# A nanobody at the surface of a DUF4402 protein

The surface we are looking at is a patch of strands and neighbouring loops, offering aromatic rings, serine hydroxyls and acidic side chains. It belongs to a DUF4402 domain-containing protein from unclassified Roseateles, and the binder covering it is a nanobody. Every structure here, and every gain, loss or lack of change, is computed rather than measured.

Here is the target: MSPSSWPSTEARRRRIFRLAFPLFLLLAFSPSGGQSISSSINMSFGSFSAGGGGTISLTAGGARTKTGGVLLTSQGALPAAAQFTLSGTPSANVVISLPLDGTTQLDDGSGHFMALNSFVSSPGPVGTLSGGGTLMLSVGATLTVGNLQAPGSYSGFFTVTINYE

And here is the starting nanobody: EVQLVESGGGLVQAGGSLGLSCSASGLLFAYGELGWYRQAPGKQREFVARIFNAAYINYADTVKGRFTISRDNAKNTVYLQMNSLKPEDTAVYYCSSLTPQNNRYWGQGTLVTVSS

In silico complex, binder last:
């Protein structure tokens, strides 16, 4: 059963955009012990109105800034950098690879998209696991919001790749 | 191949409850987003609920407090429990999955009709 013909769309300017994600694909390591990565906090740009469009940048520390006509709001979801916990060889150095620009987008499930670019991490691009074999990794990025961006709840996945040095 | 199959739709009186389920095959179910969308006659398909894991669940404002999404990864199934149903909840409900590769899949839909 296919959907009926699409009605004309009207953007609802008051709708809150929500972003969340953190699962990534772990590339195979040369194993010398148990390696793992787990997500503890999904990336979220919080709630905002598209306004006249622009960007929202989220630092690895979770600070949110904007350009253009985007209107940031404090109601609804809070912004957060993605957080991951790495486990691996104690005191080892790792190289942290983030998505290249142009490879990641969020979708609202209704055919609308926002690009996610300019990924940053802390630590990065190299980190060192603790003596106990762990490392907290925080990841931010920049979201492009279109002038006529459809309101809705946007989601997607991005990949963080970790390799021993 | 990926297949999503909804079930549980039907006719229910306003104020009543109905549970939907969606069985998935061909997916590595535990690692993706699962969700529910709905489309009422003459309207655009709209988001209802999504779940990544028990700690990260989103609902549309119009269903918060009335609908509950859950997943059973061992059975490759996502559920939508709908309580306190209203006539405006009448729609075709679609199961959806977004994979870690950002590929989105849809089920065929199941009709829910809420009579006054």
């Amino acid at each position: 059963m296919s959907p009926s013909s699409w009605p004309s769309t009207e953007a609802r300017r008051r709708r809150i955009f929500r972003l969340a994600f953190p699962l990534f694909l772990l590339l195979a390591f040369s194993p010398s012990g148990g390696q793992s990565i787990s997500s503890s906090i999904n990336m979220s740009f919080g709630s905002f109105s598209a306004g006249g469009g622009g960007t929202i940048s989220l630092t690895a520390g979770g600070a949110r800034t904007k350009t253009g006509g985007v209107l940031l709001t404090s109601q609804g979801a809070l912004p957060a950098a993605a957080q991951f916990t790495l486990s691996g060889t104690p005191s080892a150095n790792v190289v942290i690879s983030l998505p290249l620009d142009g490879t990641t987008q969020l979708d609202d499930g209704s055919g609308h998209f926002m690009a996610l670019n300019s990924f940053v991490s802390s630590p990065g691009p190299v980190g060192t696991l603790s003596g106990g074999g762990t490392l907290m990794l925080s990841v931010g990025a920049t979201l492009t919001v279109g002038n006529l961006q459809a309101p809705g709840s946007y989601s997607g996945f991005f990949t963080v790749t970790i390799n021993y040095e | 191949e990926v297949q999503l199959v909804e079930s549980g739709g039907g006719l229910v009186q306003a104020g009543g409850s109905l549970g939907l389920s969606c069985s998935a095959s061909g997916l590595l179910f535990a690692y993706g987003e699962l969700g529910w969308y709905r489309q009422a006659p003459g309207k655009q398909r709209e988001f209802v609920a999504r779940i990544f894991n028990a700690a990260y669940i989103n609902y549309a404002d119009t269903v918060k407090g009335r609908f509950t999404i859950s997943r059973d990864n061992a059975k490759n199934t996502v559920y939508l429990q709908m309580n306190s149903l209203k006539p405006e909840d009448t729609a075709v409900y679609y199961c959806s999955s977004l994979t870690p590769q950002n590929n989105r899949y849809w089920g065929q839909g199941t009709l829910v009709t809420v009579s006054s």

Numbering is sequential along each chain, with no antibody scheme. At the outset, binder residues E33, F52, L98, P100 and N102 gather around target F157. Binder E33 and R50 hydrogen-bond to target S155 and S153 respectively, while binder R104 forms a salt bridge with target D107. Every mutation is in the nanobody, and each mutant is built on and compared with the current lead.

## Around target F157 and S155

We begin in CDR2 with F52→L, which is predicted to bind better and becomes the current lead. The phenylalanine rests against target F157; leucine keeps that contact and also reaches target P22 as the binder shifts position. A smaller hydrophobic side chain may let the surfaces settle together more comfortably.

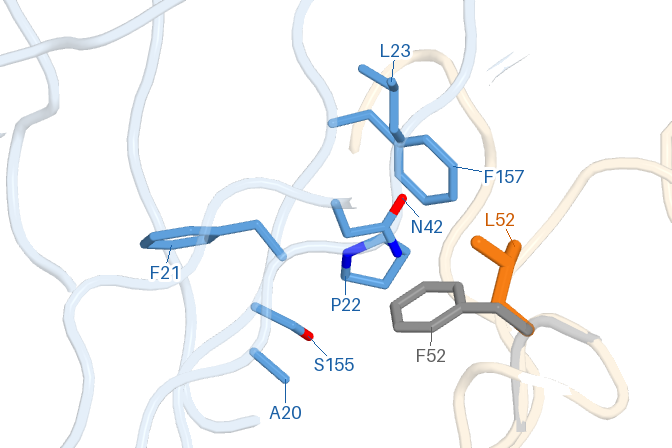
F52→L, with the old side chain in gray, the new one in orange, and target residues including P22 and F157 in blue. Here and below, any dashes link polar atoms that lie close in one sampled model; the text counts only contacts that most of the models share.

With E33→L in CDR1, predicted affinity is far lower. The glutamate hydrogen-bonds to target S155 and lies against F157, whereas the mutant cannot be placed reliably. Leucine offers carbon for packing but no hydrogen-bond acceptor, which may be what this spot needs.

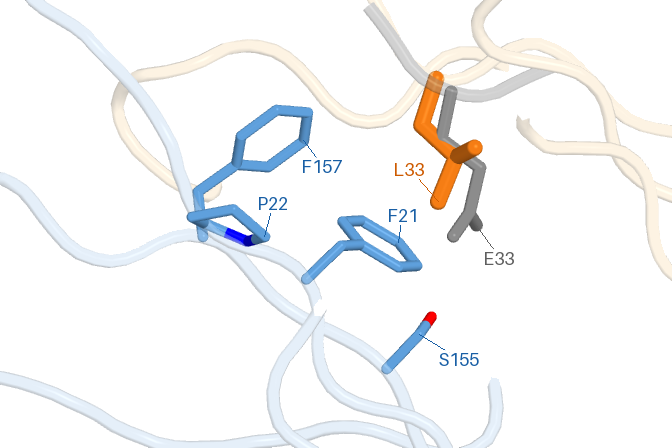
E33→L beside target S155 and F157.

## CDR2 and target N42 and S153

Combine G32→A, Y56→T and L98→N, one in each CDR, and predicted binding is much weaker. In the current lead, G32 grazes target F157, L98 packs against it, and Y56 lies on target N42, hydrogen-bonding to its backbone. No dependable complex emerges. Lost packing is plausible, but we cannot blame any one mutation.

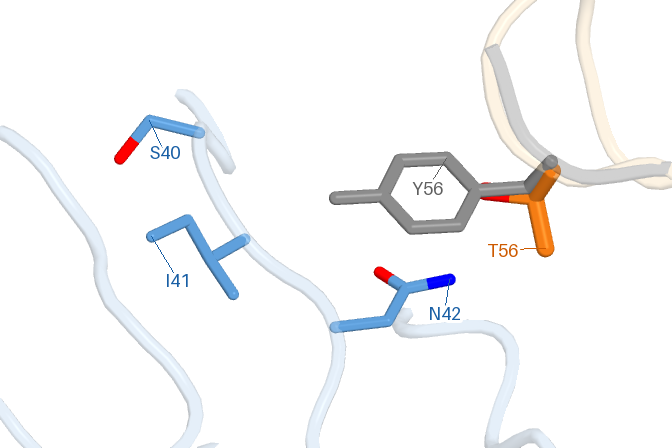
Y56→T near target I41 and N42, with the mutant overlaid on the earlier pose.

The mutant carrying Y31→D and E33→D in CDR1 and R50→M in CDR2 is predicted to bind far worse, and its placement is uncertain. Y31 only brushes target F157, but E33 hydrogen-bonds to target S155, and R50 to the side chain and backbone of target S153. Shortening the acid and removing arginine's donors could together undo this polar network.

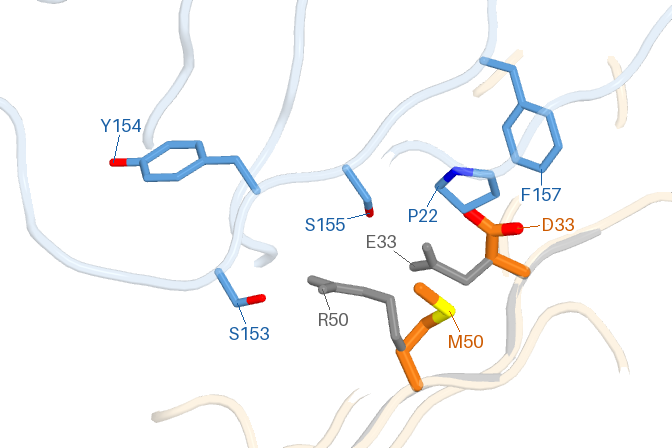
E33→D and R50→M, superimposed on the earlier pose near target S153 and S155.

Next come Y56→R and N58→L in CDR2 with L98→I in CDR3, and predicted binding is greatly reduced. N58 makes only glancing contact with target A20, while Y56 engages target N42 and L98 meets target F157. Isoleucine stays hydrophobic but branches differently; without a trustworthy bound structure, we cannot tell whether that matters.

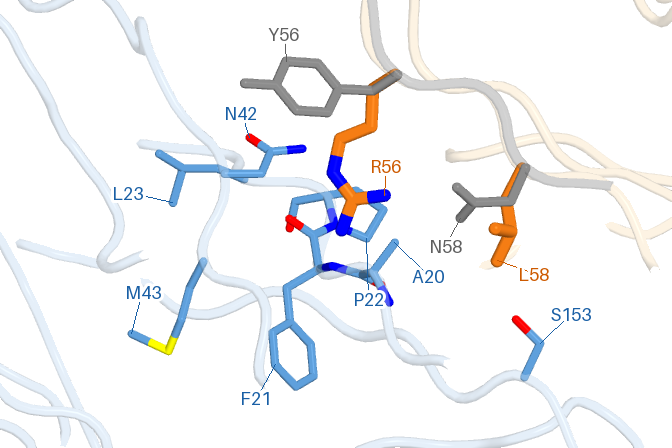
Y56→R and N58→L, laid over the earlier pose beside target A20, N42 and S153.

For L52→I and Y56→H in CDR2 plus N102→S in CDR3, predicted affinity is much lower, with no clear docking arrangement. These mutations alter the side chains meeting target P22, F157 and N42. Binder N102 both touches F157 and hydrogen-bonds to its backbone, so serine's shorter reach is one possible contributor.

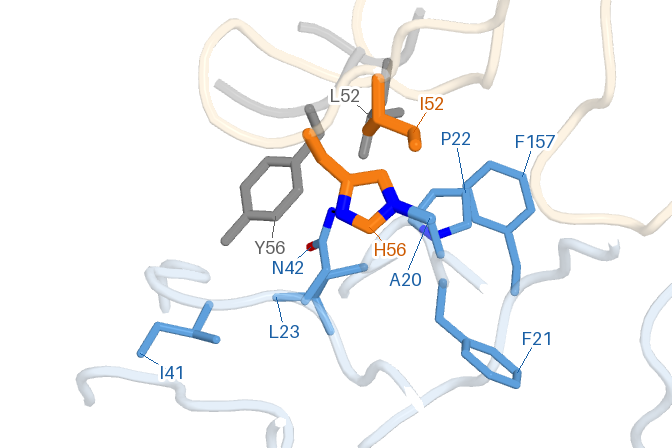
Y56→H and L52→I among target P22, N42 and F157.

## CDR1 and CDR3 beside the target strand

A30→S, in CDR1, leaves predicted binding essentially unchanged. Neither side chain makes lasting contact with the target, so the added hydroxyl apparently finds no partner there. The current lead keeps alanine.

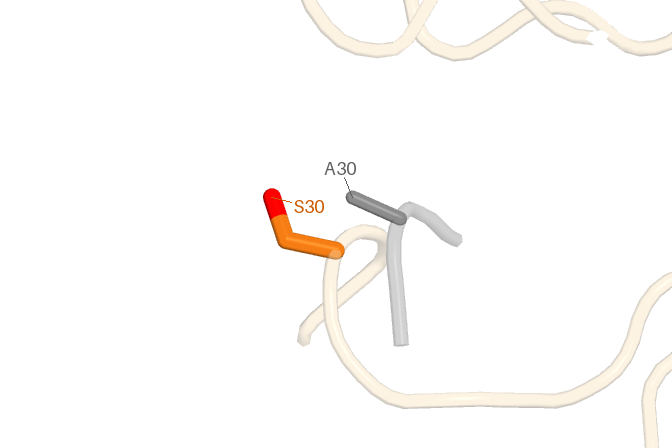
A30→S, with no target residue near enough to draw.

Now take G32→L, Y56→N and L98→N across the CDRs: this mutant is predicted to bind far worse and finds no convincing position. It adds bulk where glycine skims target F157, removes the ring lying on target N42, and makes a hydrophobic neighbour of F157 polar. Both mutants containing L98→N fare badly, though neither isolates it.

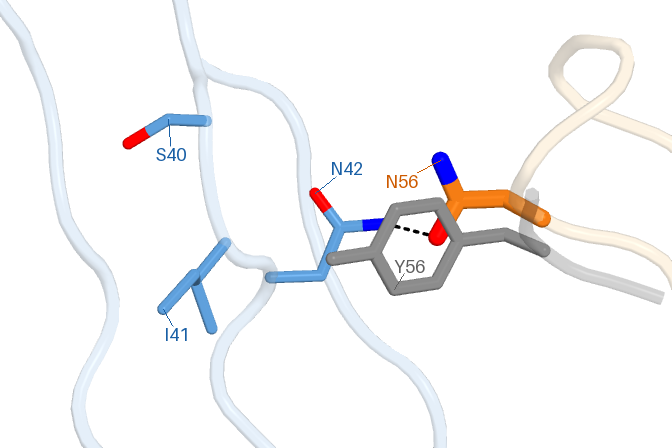
Y56→N next to target S40, I41 and N42.

With L98→G alone in CDR3, predicted binding is much weaker. Glycine removes the side chain that presses against target F157, and the complex is no longer modelled reliably. The likely cost is lost hydrophobic cover for the ring, perhaps along with a looser loop.

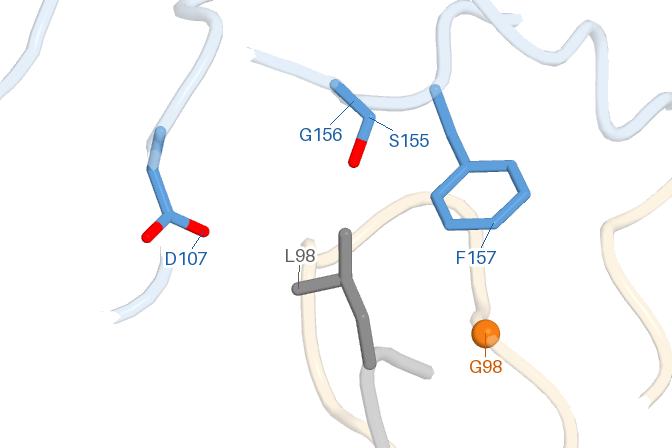
L98→G facing target S155, G156 and F157.

Back in CDR1, E33→R gives far lower predicted affinity and no well-defined complex. A long, positive side chain replaces the acid that accepts a hydrogen bond from target S155. Taken with the leucine result, this suggests a need for an acceptor that also fits beside target F157.

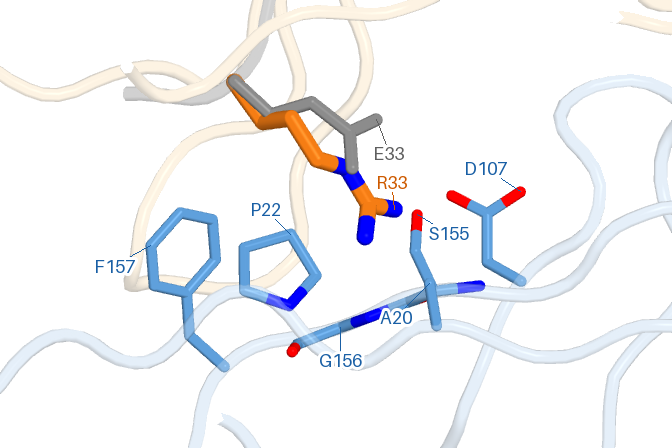
E33→R, overlaid on the earlier pose near target S155 and F157.

Put Y31→K, R50→K and R104→I together, one per CDR, and predicted binding is sharply reduced, leaving the binder's position unresolved. Y31 scarcely meets target F157, R50 bonds to target S153, and R104 pairs with target D107 while resting on G109. Isoleucine cannot keep that salt bridge, a reasonable suspect, although the effects are not separated here.

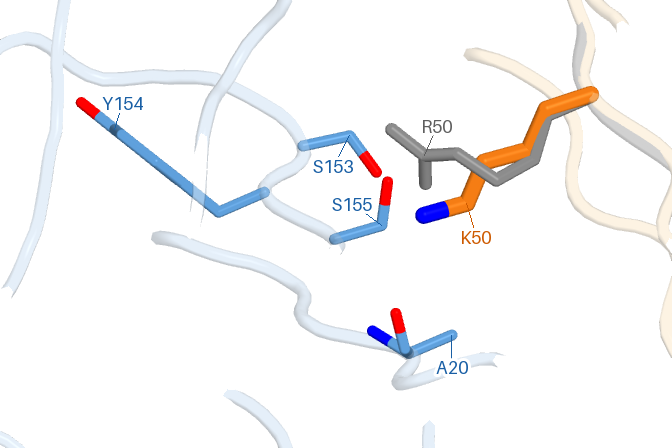
R50→K, superimposed on the earlier pose beside target S153 and S155.

For Y31→V in CDR1, predicted affinity is about the same. Tyrosine's faint touch on target F157 gives way to no persistent contact, suggesting that this ring contributes little. The mutation is not carried forward.

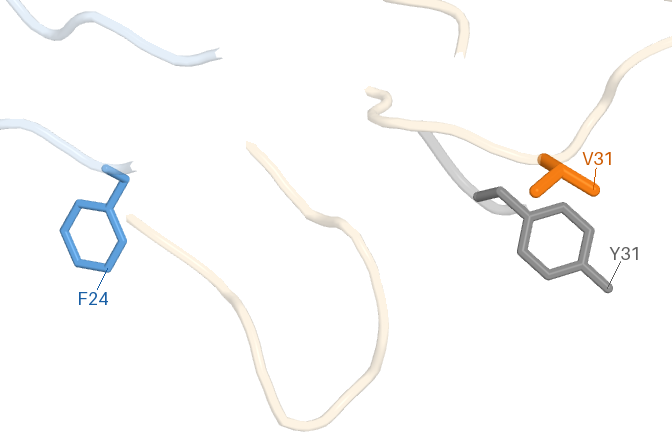
Y31→V near target F24.

The CDR3 mutant T99→I is predicted to bind much worse. Threonine and isoleucine both merely graze target F157, so the contacts do not explain the loss.

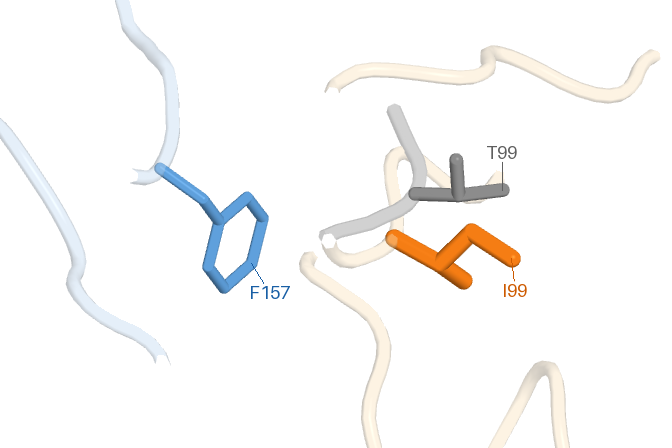
T99→I alongside target F157.

## CDR2, CDR3 and their polar partners

With L52→P and Y56→L in CDR2 and N102→Q in CDR3, predicted binding is far weaker, and no reliable arrangement appears. Proline constrains the backbone where leucine meets target P22 and F157, the ring against target N42 disappears, and glutamine lengthens the amide that bonds to the F157 backbone. Any of these could contribute.

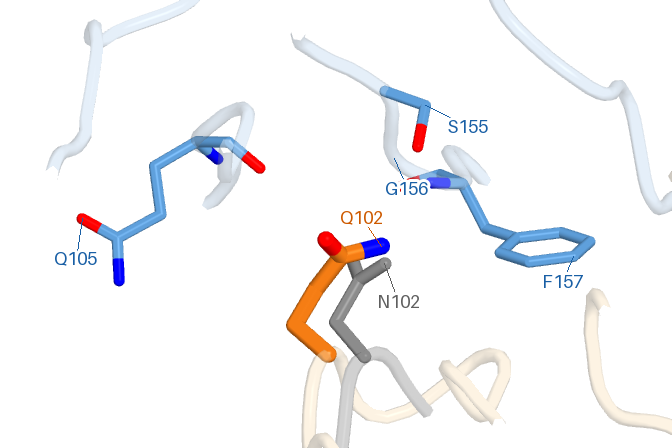
N102→Q, laid over the earlier pose near target Q105 and F157.

With L34→M in CDR1 and Y56→D and I57→T in CDR2, predicted binding is improved, and all three enter the current lead. Positions 34 and 57 have no sustained target contact before or after. At 56, tyrosine's packing and backbone hydrogen bond with target N42 give way to an aspartate hydrogen bond with that residue. A carboxylate suits an asparagine's amide, but the other mutations might help by shaping the loops, so the credit belongs to the set.

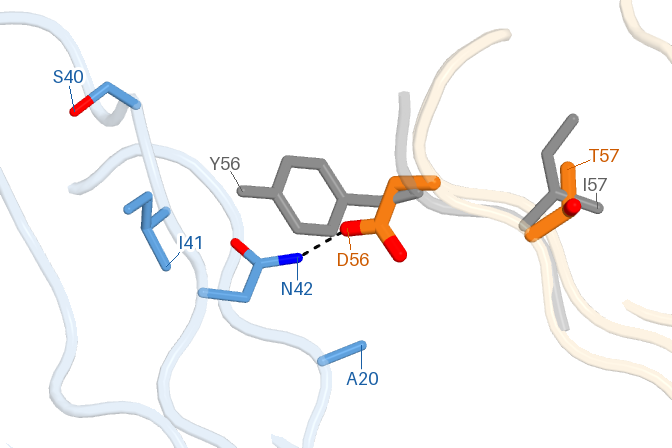
Y56→D and I57→T near target A20, I41 and N42.

T99→N, in CDR3, makes no appreciable difference to predicted binding, and threonine stays. Both residues only brush target F157. Since asparagine is tolerated and isoleucine is not, the loop may prefer a polar residue here, though the target contacts do not show why.

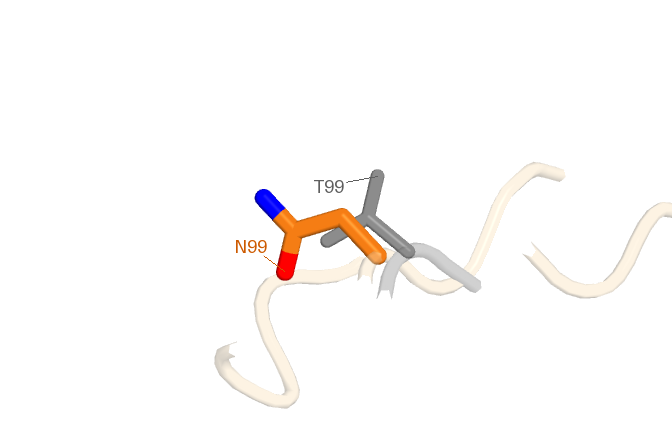
T99→N, with no target residue within drawing range.

## The contacts at target S153

On its own, R50→K in CDR2 gives higher predicted affinity and joins the current lead. Lysine keeps arginine's hydrogen bonds to target S153, its backbone and S155, while giving up packing against S155. Elsewhere, binder N58 gains a hydrogen bond to S153, and framework R45 loses one to the backbone of target G109. The slimmer cation may let its neighbours approach the serines more favorably. The earlier loss involving R50→K therefore probably reflects its companion mutations or the different background.

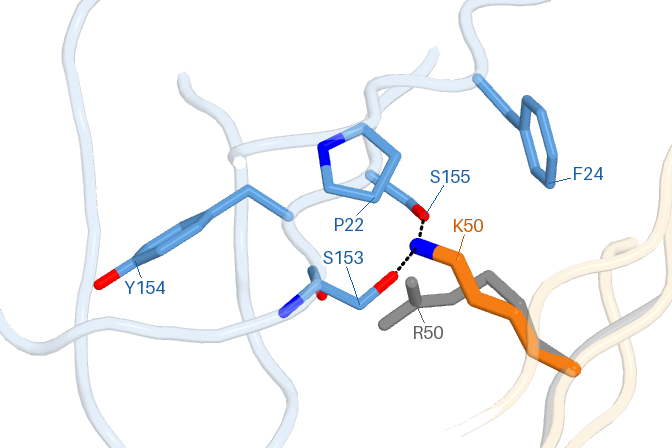
R50→K beside target S153 and S155, with the old binder overlaid on the new pose.

With N58→Y, also in CDR2, predicted binding is weaker. The hydrogen bond to target S153 is replaced by marginal contact with target L19 and S153. The binder shifts, and its E33 and L52 lose their packing against target F157, suggesting that the bulky ring disturbs the wider fit.

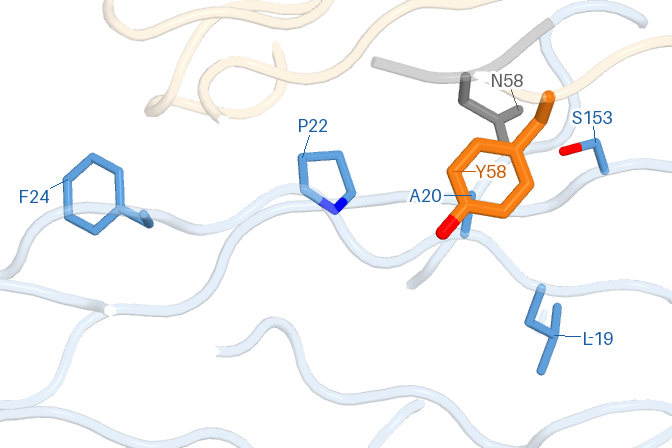
N58→Y near target L19 and S153.

## The interface as a whole

The best design carries L34→M, R50→K, F52→L, Y56→D and I57→T. It is predicted to bind far better than the starting nanobody, with moderate confidence in the modelled interface.

Its sequence is: EVQLVESGGGLVQAGGSLGLSCSASGLLFAYGEMGWYRQAPGKQREFVAKILNAADTNYADTVKGRFTISRDNAKNTVYLQMNSLKPEDTAVYYCSSLTPQNNRYWGQGTLVTVSS

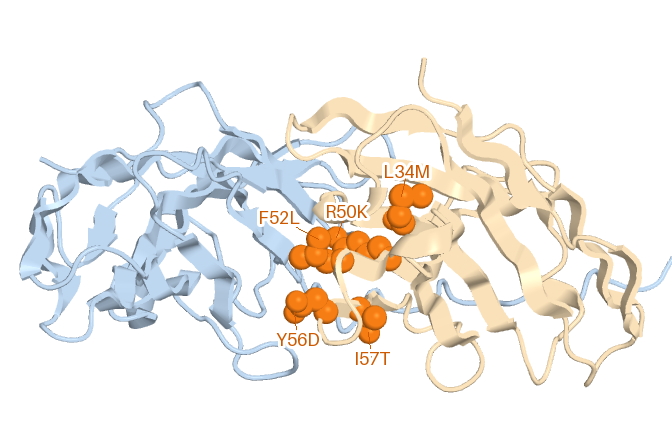
The final complex, with the target in pale blue, the binder in pale orange, and side chains that differ from the start as orange spheres.

So what does this target want? The predictions favor hydrophobic cover for target F157 from leucines at binder positions 52 and 98, with N102 bonding to its backbone. Target S153 and S155 suit polar partners: glutamate at 33, lysine at 50 and asparagine at 58. Aspartate at 56 meets target N42, and arginine at 104 pairs with target D107, although these positions, like 102, are changed only in combinations. Framework Y37, F47 and W106 add aromatic packing on the target's loops, but remain untested.

Binder positions 30 and 31 appear to allow some freedom. The predictions argue against leucine or arginine at 33, stripping the side chain from 98, isoleucine at 99, and a bulky ring at 58.